Engineer: The target is an acyl carrier protein from Opitutaceae.

Target sequence: MSAPALSNEELRDSLKRCRPEVVAAALAYRDHGDTHLLPLIVTGVIERFVEPDLRPRLRDADDTLRLSEDLGLDSLTMMEIILLTEDVFRINISAEELRGLCTLGQVKTFIACKARGLPLPTAEELLLGNWALRETR

Starting minibinder sequence: MEKSFFSEKRREKMKKLSPRVREKFIEFYFYFRKNDPEDNKEILEDFEELFLILYEVYEEERQ

Analyst: All structures and binding effects here come from computation, not measurement.

Engineer: In the first round, would you expect D to L at binder position 46 to loosen its hold?

Analyst: Yes, the predicted hold loosens sharply. D46, in helix 3, hydrogen-bonds to target S75, including its backbone. Leucine's side chain cannot do that, which may explain why no reliable complex emerges.

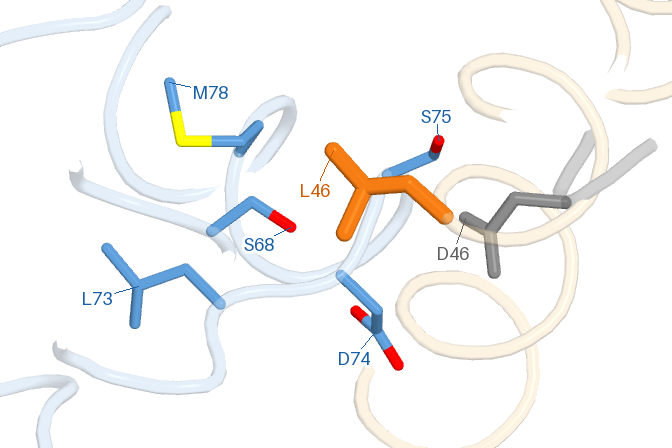
D to L at position 46 overlaid on the earlier pose, with the old side chain gray, the new orange, and target residues including D74 and S75 blue. The close-ups each come from a single predicted structure, whose polar contacts are dashed; only those that persist from model to model count as bonds in the text.

Engineer: Should V to A at position 21 be carried forward?

Analyst: No, it seems to undermine predicted binding. V21, in helix 2, rests against target E80 and L83, while the smaller alanine only grazes L83. Binder K13, L17 and R20 also lose contacts, apparently outweighing gains at K24 and Y31.

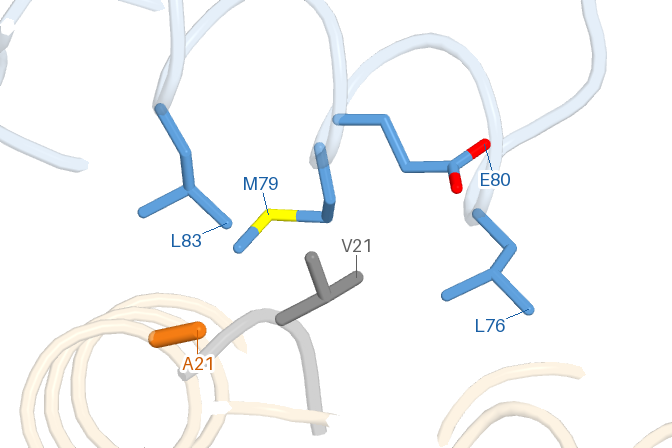
V to A at position 21, near target E80 and L83.

Engineer: What is the expected outcome of K to R at position 13?

Analyst: Probably improved binding, so this becomes the parent sequence. Both side chains reach from helix 1 to touch target L76 and hydrogen-bond to T77. The salt bridge moves from target E80 to D74, which binder R10 gives up. Arginine's broad, charged tip may bridge D74 and T77 better.

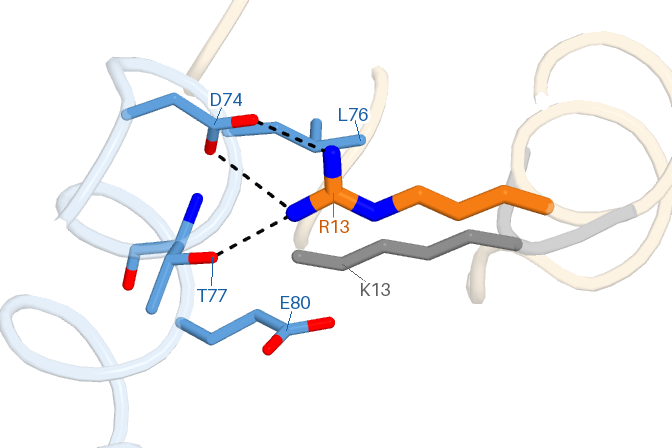
K to R at position 13, with target D74, L76, T77 and E80.

Engineer: True or false: with I to F at position 43, binding is less tight than the parent's.

Analyst: True, as modelled. I43, in helix 3, only brushes target S75. Phenylalanine reaches target L98 and binder R13 gains a salt bridge to E80, but binder K24 loses its packing against M79. The ring may disturb the surrounding fit.

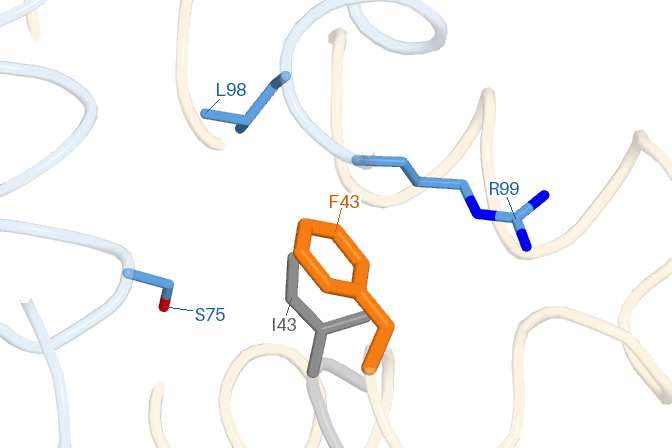
I to F at position 43, near target S75, L98 and R99.

Engineer: Does R to E at position 13 give better affinity than the parent sequence?

Analyst: No, far poorer predicted affinity, with no dependable pose. Glutamate replaces the salt-bridge partner of target D74 with a like charge, which this acidic patch probably repels.

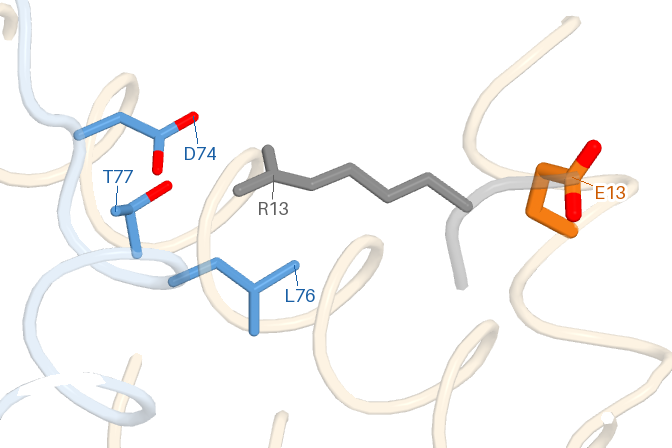
R to E at position 13, overlaid on the parent's pose beside target D74, L76 and T77.

Engineer: Would you expect R to N at position 10 to loosen the hold?

Analyst: Yes, the prediction is much weaker and the placement uncertain. In the parent, this helix 1 arginine has no lasting target contact, so contacts don't explain the loss. Its charge may still matter near an acidic surface.

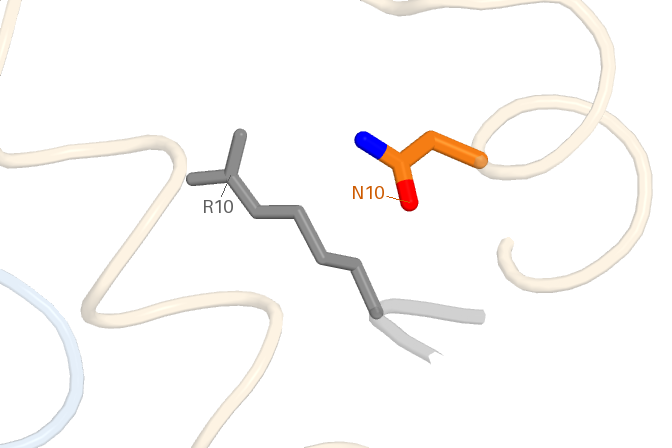
R to N at position 10, overlaid on the parent's pose with no target residue close enough to draw.

Engineer: Should the next round inherit F to L at position 25?

Analyst: No, modelled binding suffers. From helix 2, F25 lies against target S75, L76 and M79. Leucine barely reaches M79, and a new hydrogen bond from binder K24 to the target's I93 backbone doesn't compensate. The ring's size seems important.

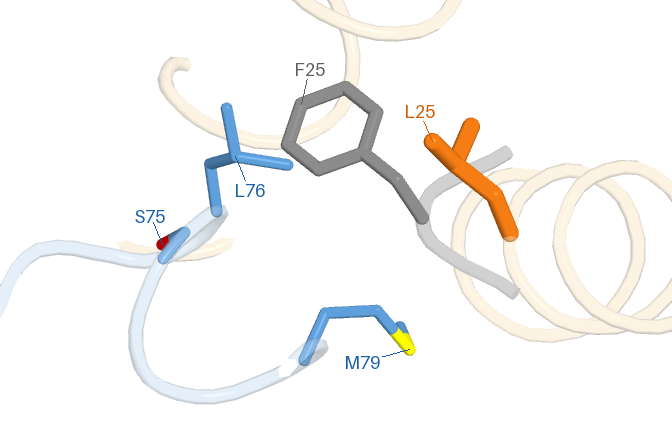
F to L at position 25, with target S75, L76 and M79.

Engineer: What do you expect from I to V at position 43?

Analyst: Probably diminished binding. Both residues just skim target S75, and binder R10 even regains its salt bridge to D74, so the contacts offer no explanation.

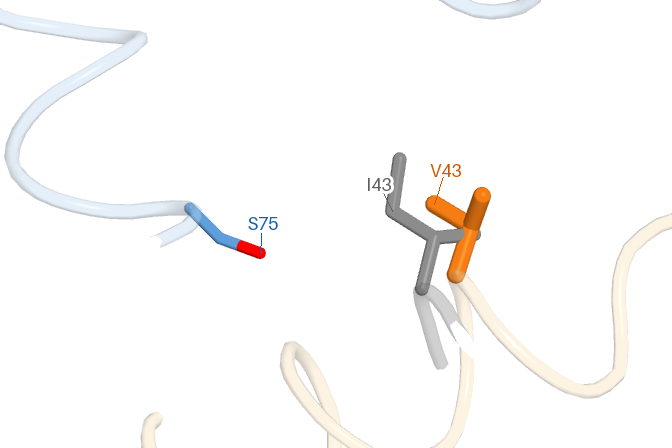
I to V at position 43, beside target S75.

Engineer: True or false: D to S at position 46 with F to L at position 47 binds less tightly than the parent.

Analyst: True, much less tightly by prediction, and no convincing complex forms. The pair replaces the aspartate bonded to target S75 and the neighboring ring that covers S75 and M79. Either change could be responsible.

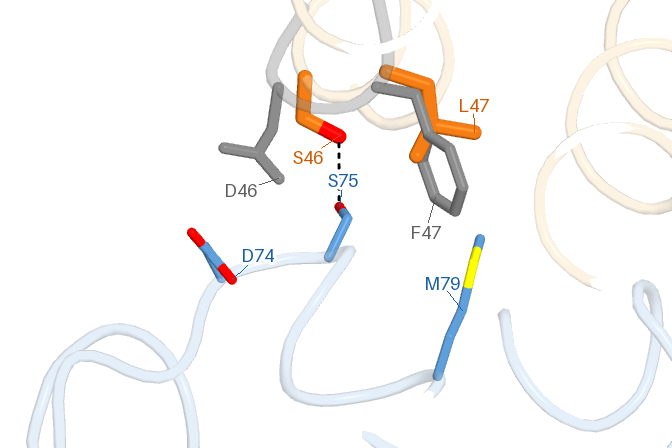
D to S at position 46 and F to L at position 47, near target D74, S75 and M79.

Engineer: Does L to F at position 17 improve affinity?

Analyst: No, computed affinity falls steeply, leaving the pose unresolved. L17 sits in the loop between helices 1 and 2, against target L76. Phenylalanine is also hydrophobic, so the trouble is more likely size or shape.

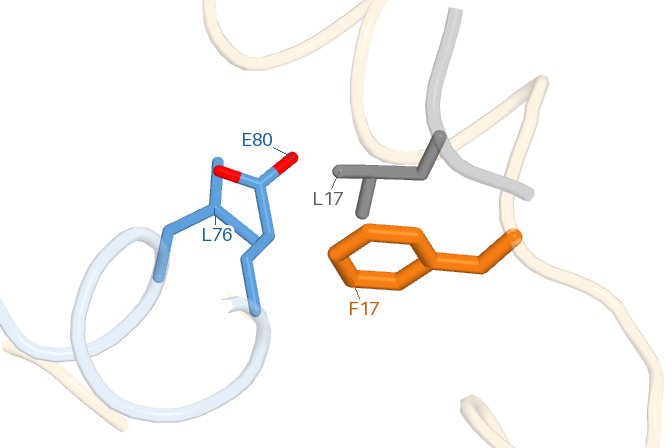
L to F at position 17, near target L76 and E80.

Engineer: Would F to I at position 28 loosen the hold?

Analyst: Yes, greatly in the prediction, which finds no trustworthy arrangement. F28, in helix 2, spans target M79, S94, A95 and L98. A shorter, branched side chain probably cannot fill that largely hydrophobic patch.

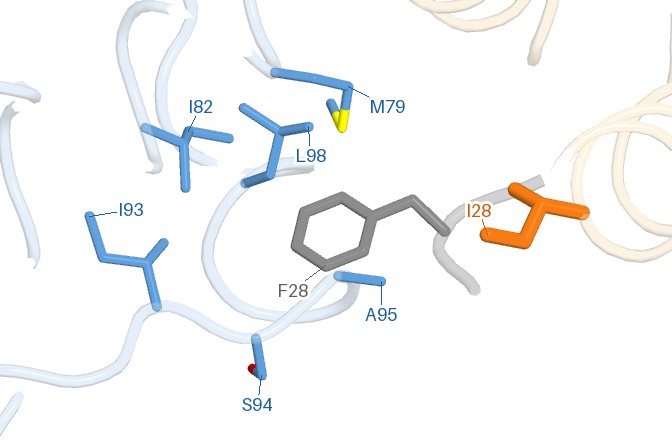
F to I at position 28, overlaid on the parent's pose among target M79, I82, A95 and L98.

Engineer: Should we carry forward Y to W at position 31 with L to Q at position 50?

Analyst: Yes, the pair boosts predicted binding and gives the new parent sequence. In helix 2, W31 keeps tyrosine's packing on target A95 and E96 but loses the hydrogen bond to E96. In helix 3, L50 lay against target D74, whereas Q50 hydrogen-bonds to it and touches L76. Binder F25 loses contact with S75. An amide plausibly suits a carboxylate better than leucine does, but neither mutation can be credited alone.

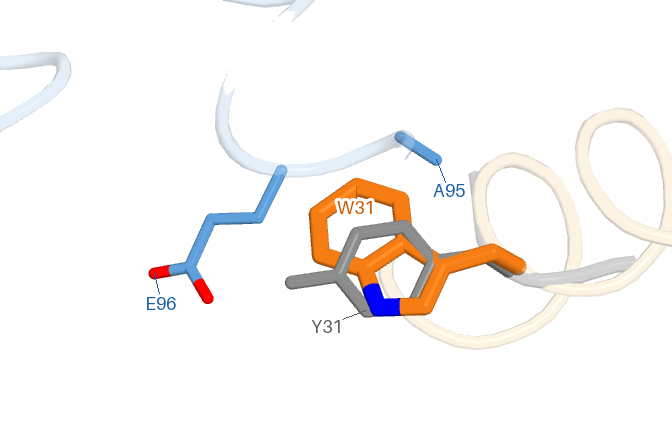
Y to W at position 31, with target A95 and E96.

Engineer: What is the expected outcome of F to L at position 25 with D to E at position 39?

Analyst: Probably weaker binding. L25 keeps target M79 but loses L76. D39, in the loop before helix 3, forms a salt bridge with target R99 that E39 doesn't maintain. The leucine is suspect, having already hurt on its own.

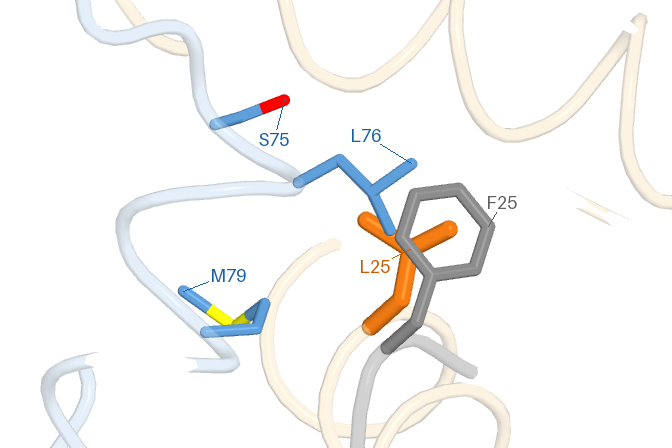
F to L at position 25, beside target S75, L76 and M79.

Engineer: True or false: the variant with F to R at position 25 binds less tightly than the parent.

Analyst: True, predicted binding is far weaker, with no settled pose. Arginine puts a charge where the ring met target L76 and M79, and burying it there is probably costly.

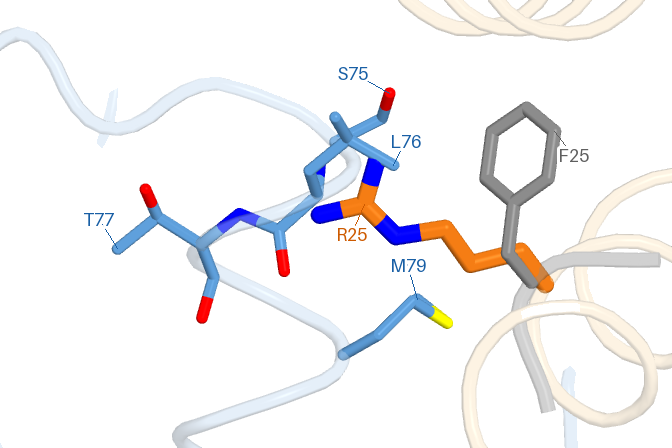
F to R at position 25, overlaid on the parent's pose near target L76 and M79.

Engineer: Does V to T at position 21 with D to E at position 39 give better affinity?

Analyst: No, predicted affinity is about equal, so the parent stays. Threonine trades valine's packing for light contacts with target L76, M79, E80 and L83, while binder F25 regains S75. Its valine-like shape may preserve what alanine couldn't. E39 again loses target R99, suggesting that bridge is dispensable.

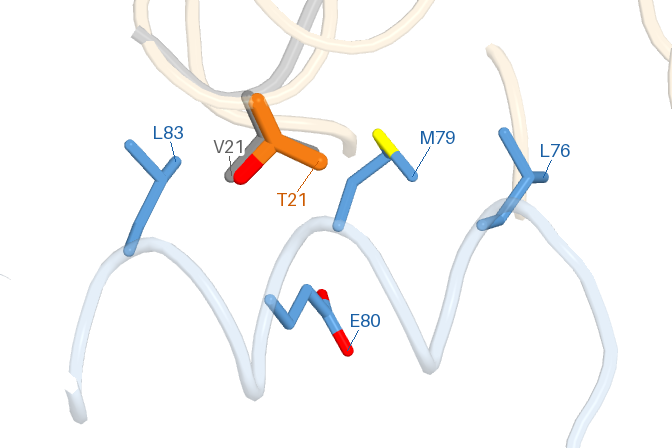
V to T at position 21, with target L76, M79, E80 and L83.

Engineer: Would you expect F to T at position 28 with D to S at position 46 to loosen the hold?

Analyst: Yes, the modelled hold loosens. T28 keeps target M79 but loses I82, S94, A95 and L98. S46 removes a like charge near target D74 but forfeits the hydrogen bonds to S75. Binder K24 gains one to the I93 backbone. The contacts don't explain why this costs less than earlier changes at these positions.

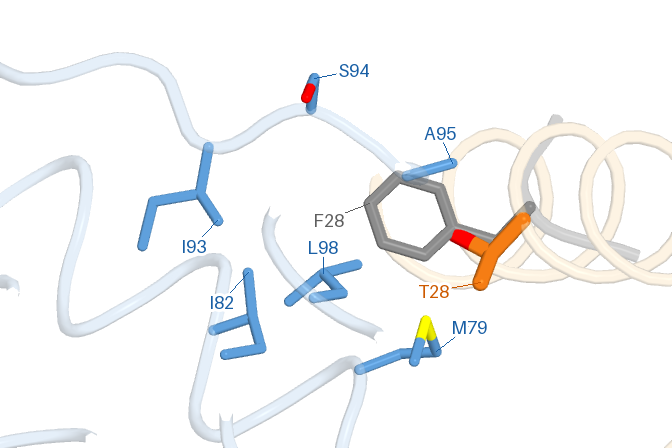
F to T at position 28, among target M79, I82, A95 and L98.

Engineer: Should I to F at position 43 go into the current parent sequence?

Analyst: It is optional, as predicted binding seems unaffected, and the parent stays. Here I43 has no persistent target contact, while phenylalanine meets target S75, M78 and L98. More contact needn't bring a gain, and since this mutation hurt earlier, its effect appears to depend on the surrounding sequence.

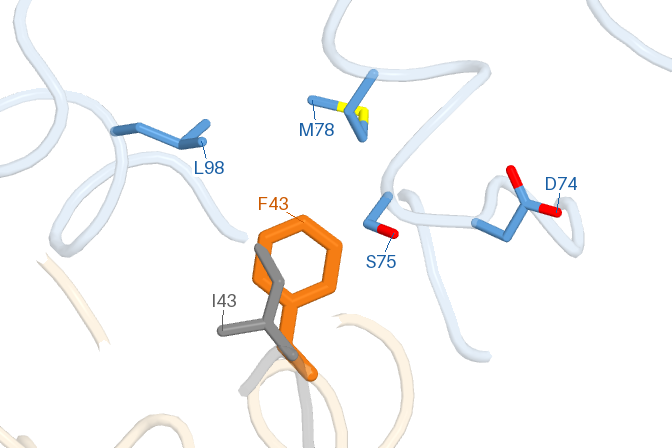
I to F at position 43, with target S75, M78 and L98.

Engineer: Which design comes out best?

Analyst: The one with K to R at position 13, Y to W at position 31 and L to Q at position 50. Its interface is confidently modelled, and its predicted binding is far better than the starting design's.

Final sequence: MEKSFFSEKRRERMKKLSPRVREKFIEFYFWFRKNDPEDNKEILEDFEEQFLILYEVYEEERQ

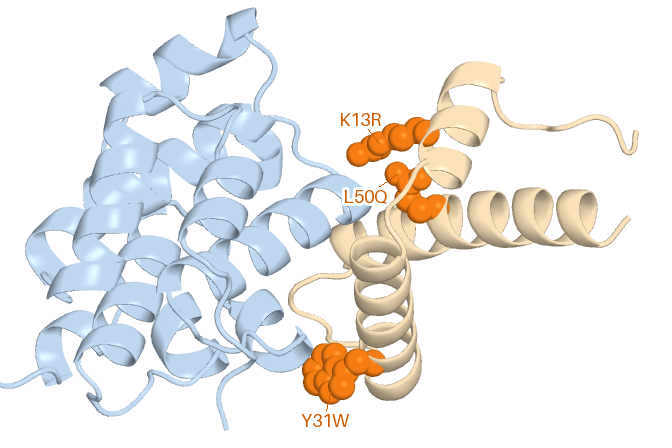
The final complex, with the target pale blue, the binder pale orange and the changed side chains as orange spheres.

Engineer: What does this target want from a binder?

Analyst: The predictions favor hydrophobic cover over target L76, M79, L83, A95 and L98, including leucine at binder position 17, a valine-sized residue at 21 and phenylalanine at 25 and 28. Binder M14, F32 and F47 add packing, though none is varied alone.

Around target D74, S75 and T77, they favor polar partners: arginine at 13, aspartate at 46 and glutamine at 50, the last supported only together with tryptophan at 31. Binder R20 and K24 supply positive charges for target D87 and E86.

They disfavor negative charge at 13, positive charge at 25, smaller side chains at 25 or 28, alanine at 21, a ring at 17 and leucine at 46. They also favor keeping R10 and I43, despite how little either touches the target.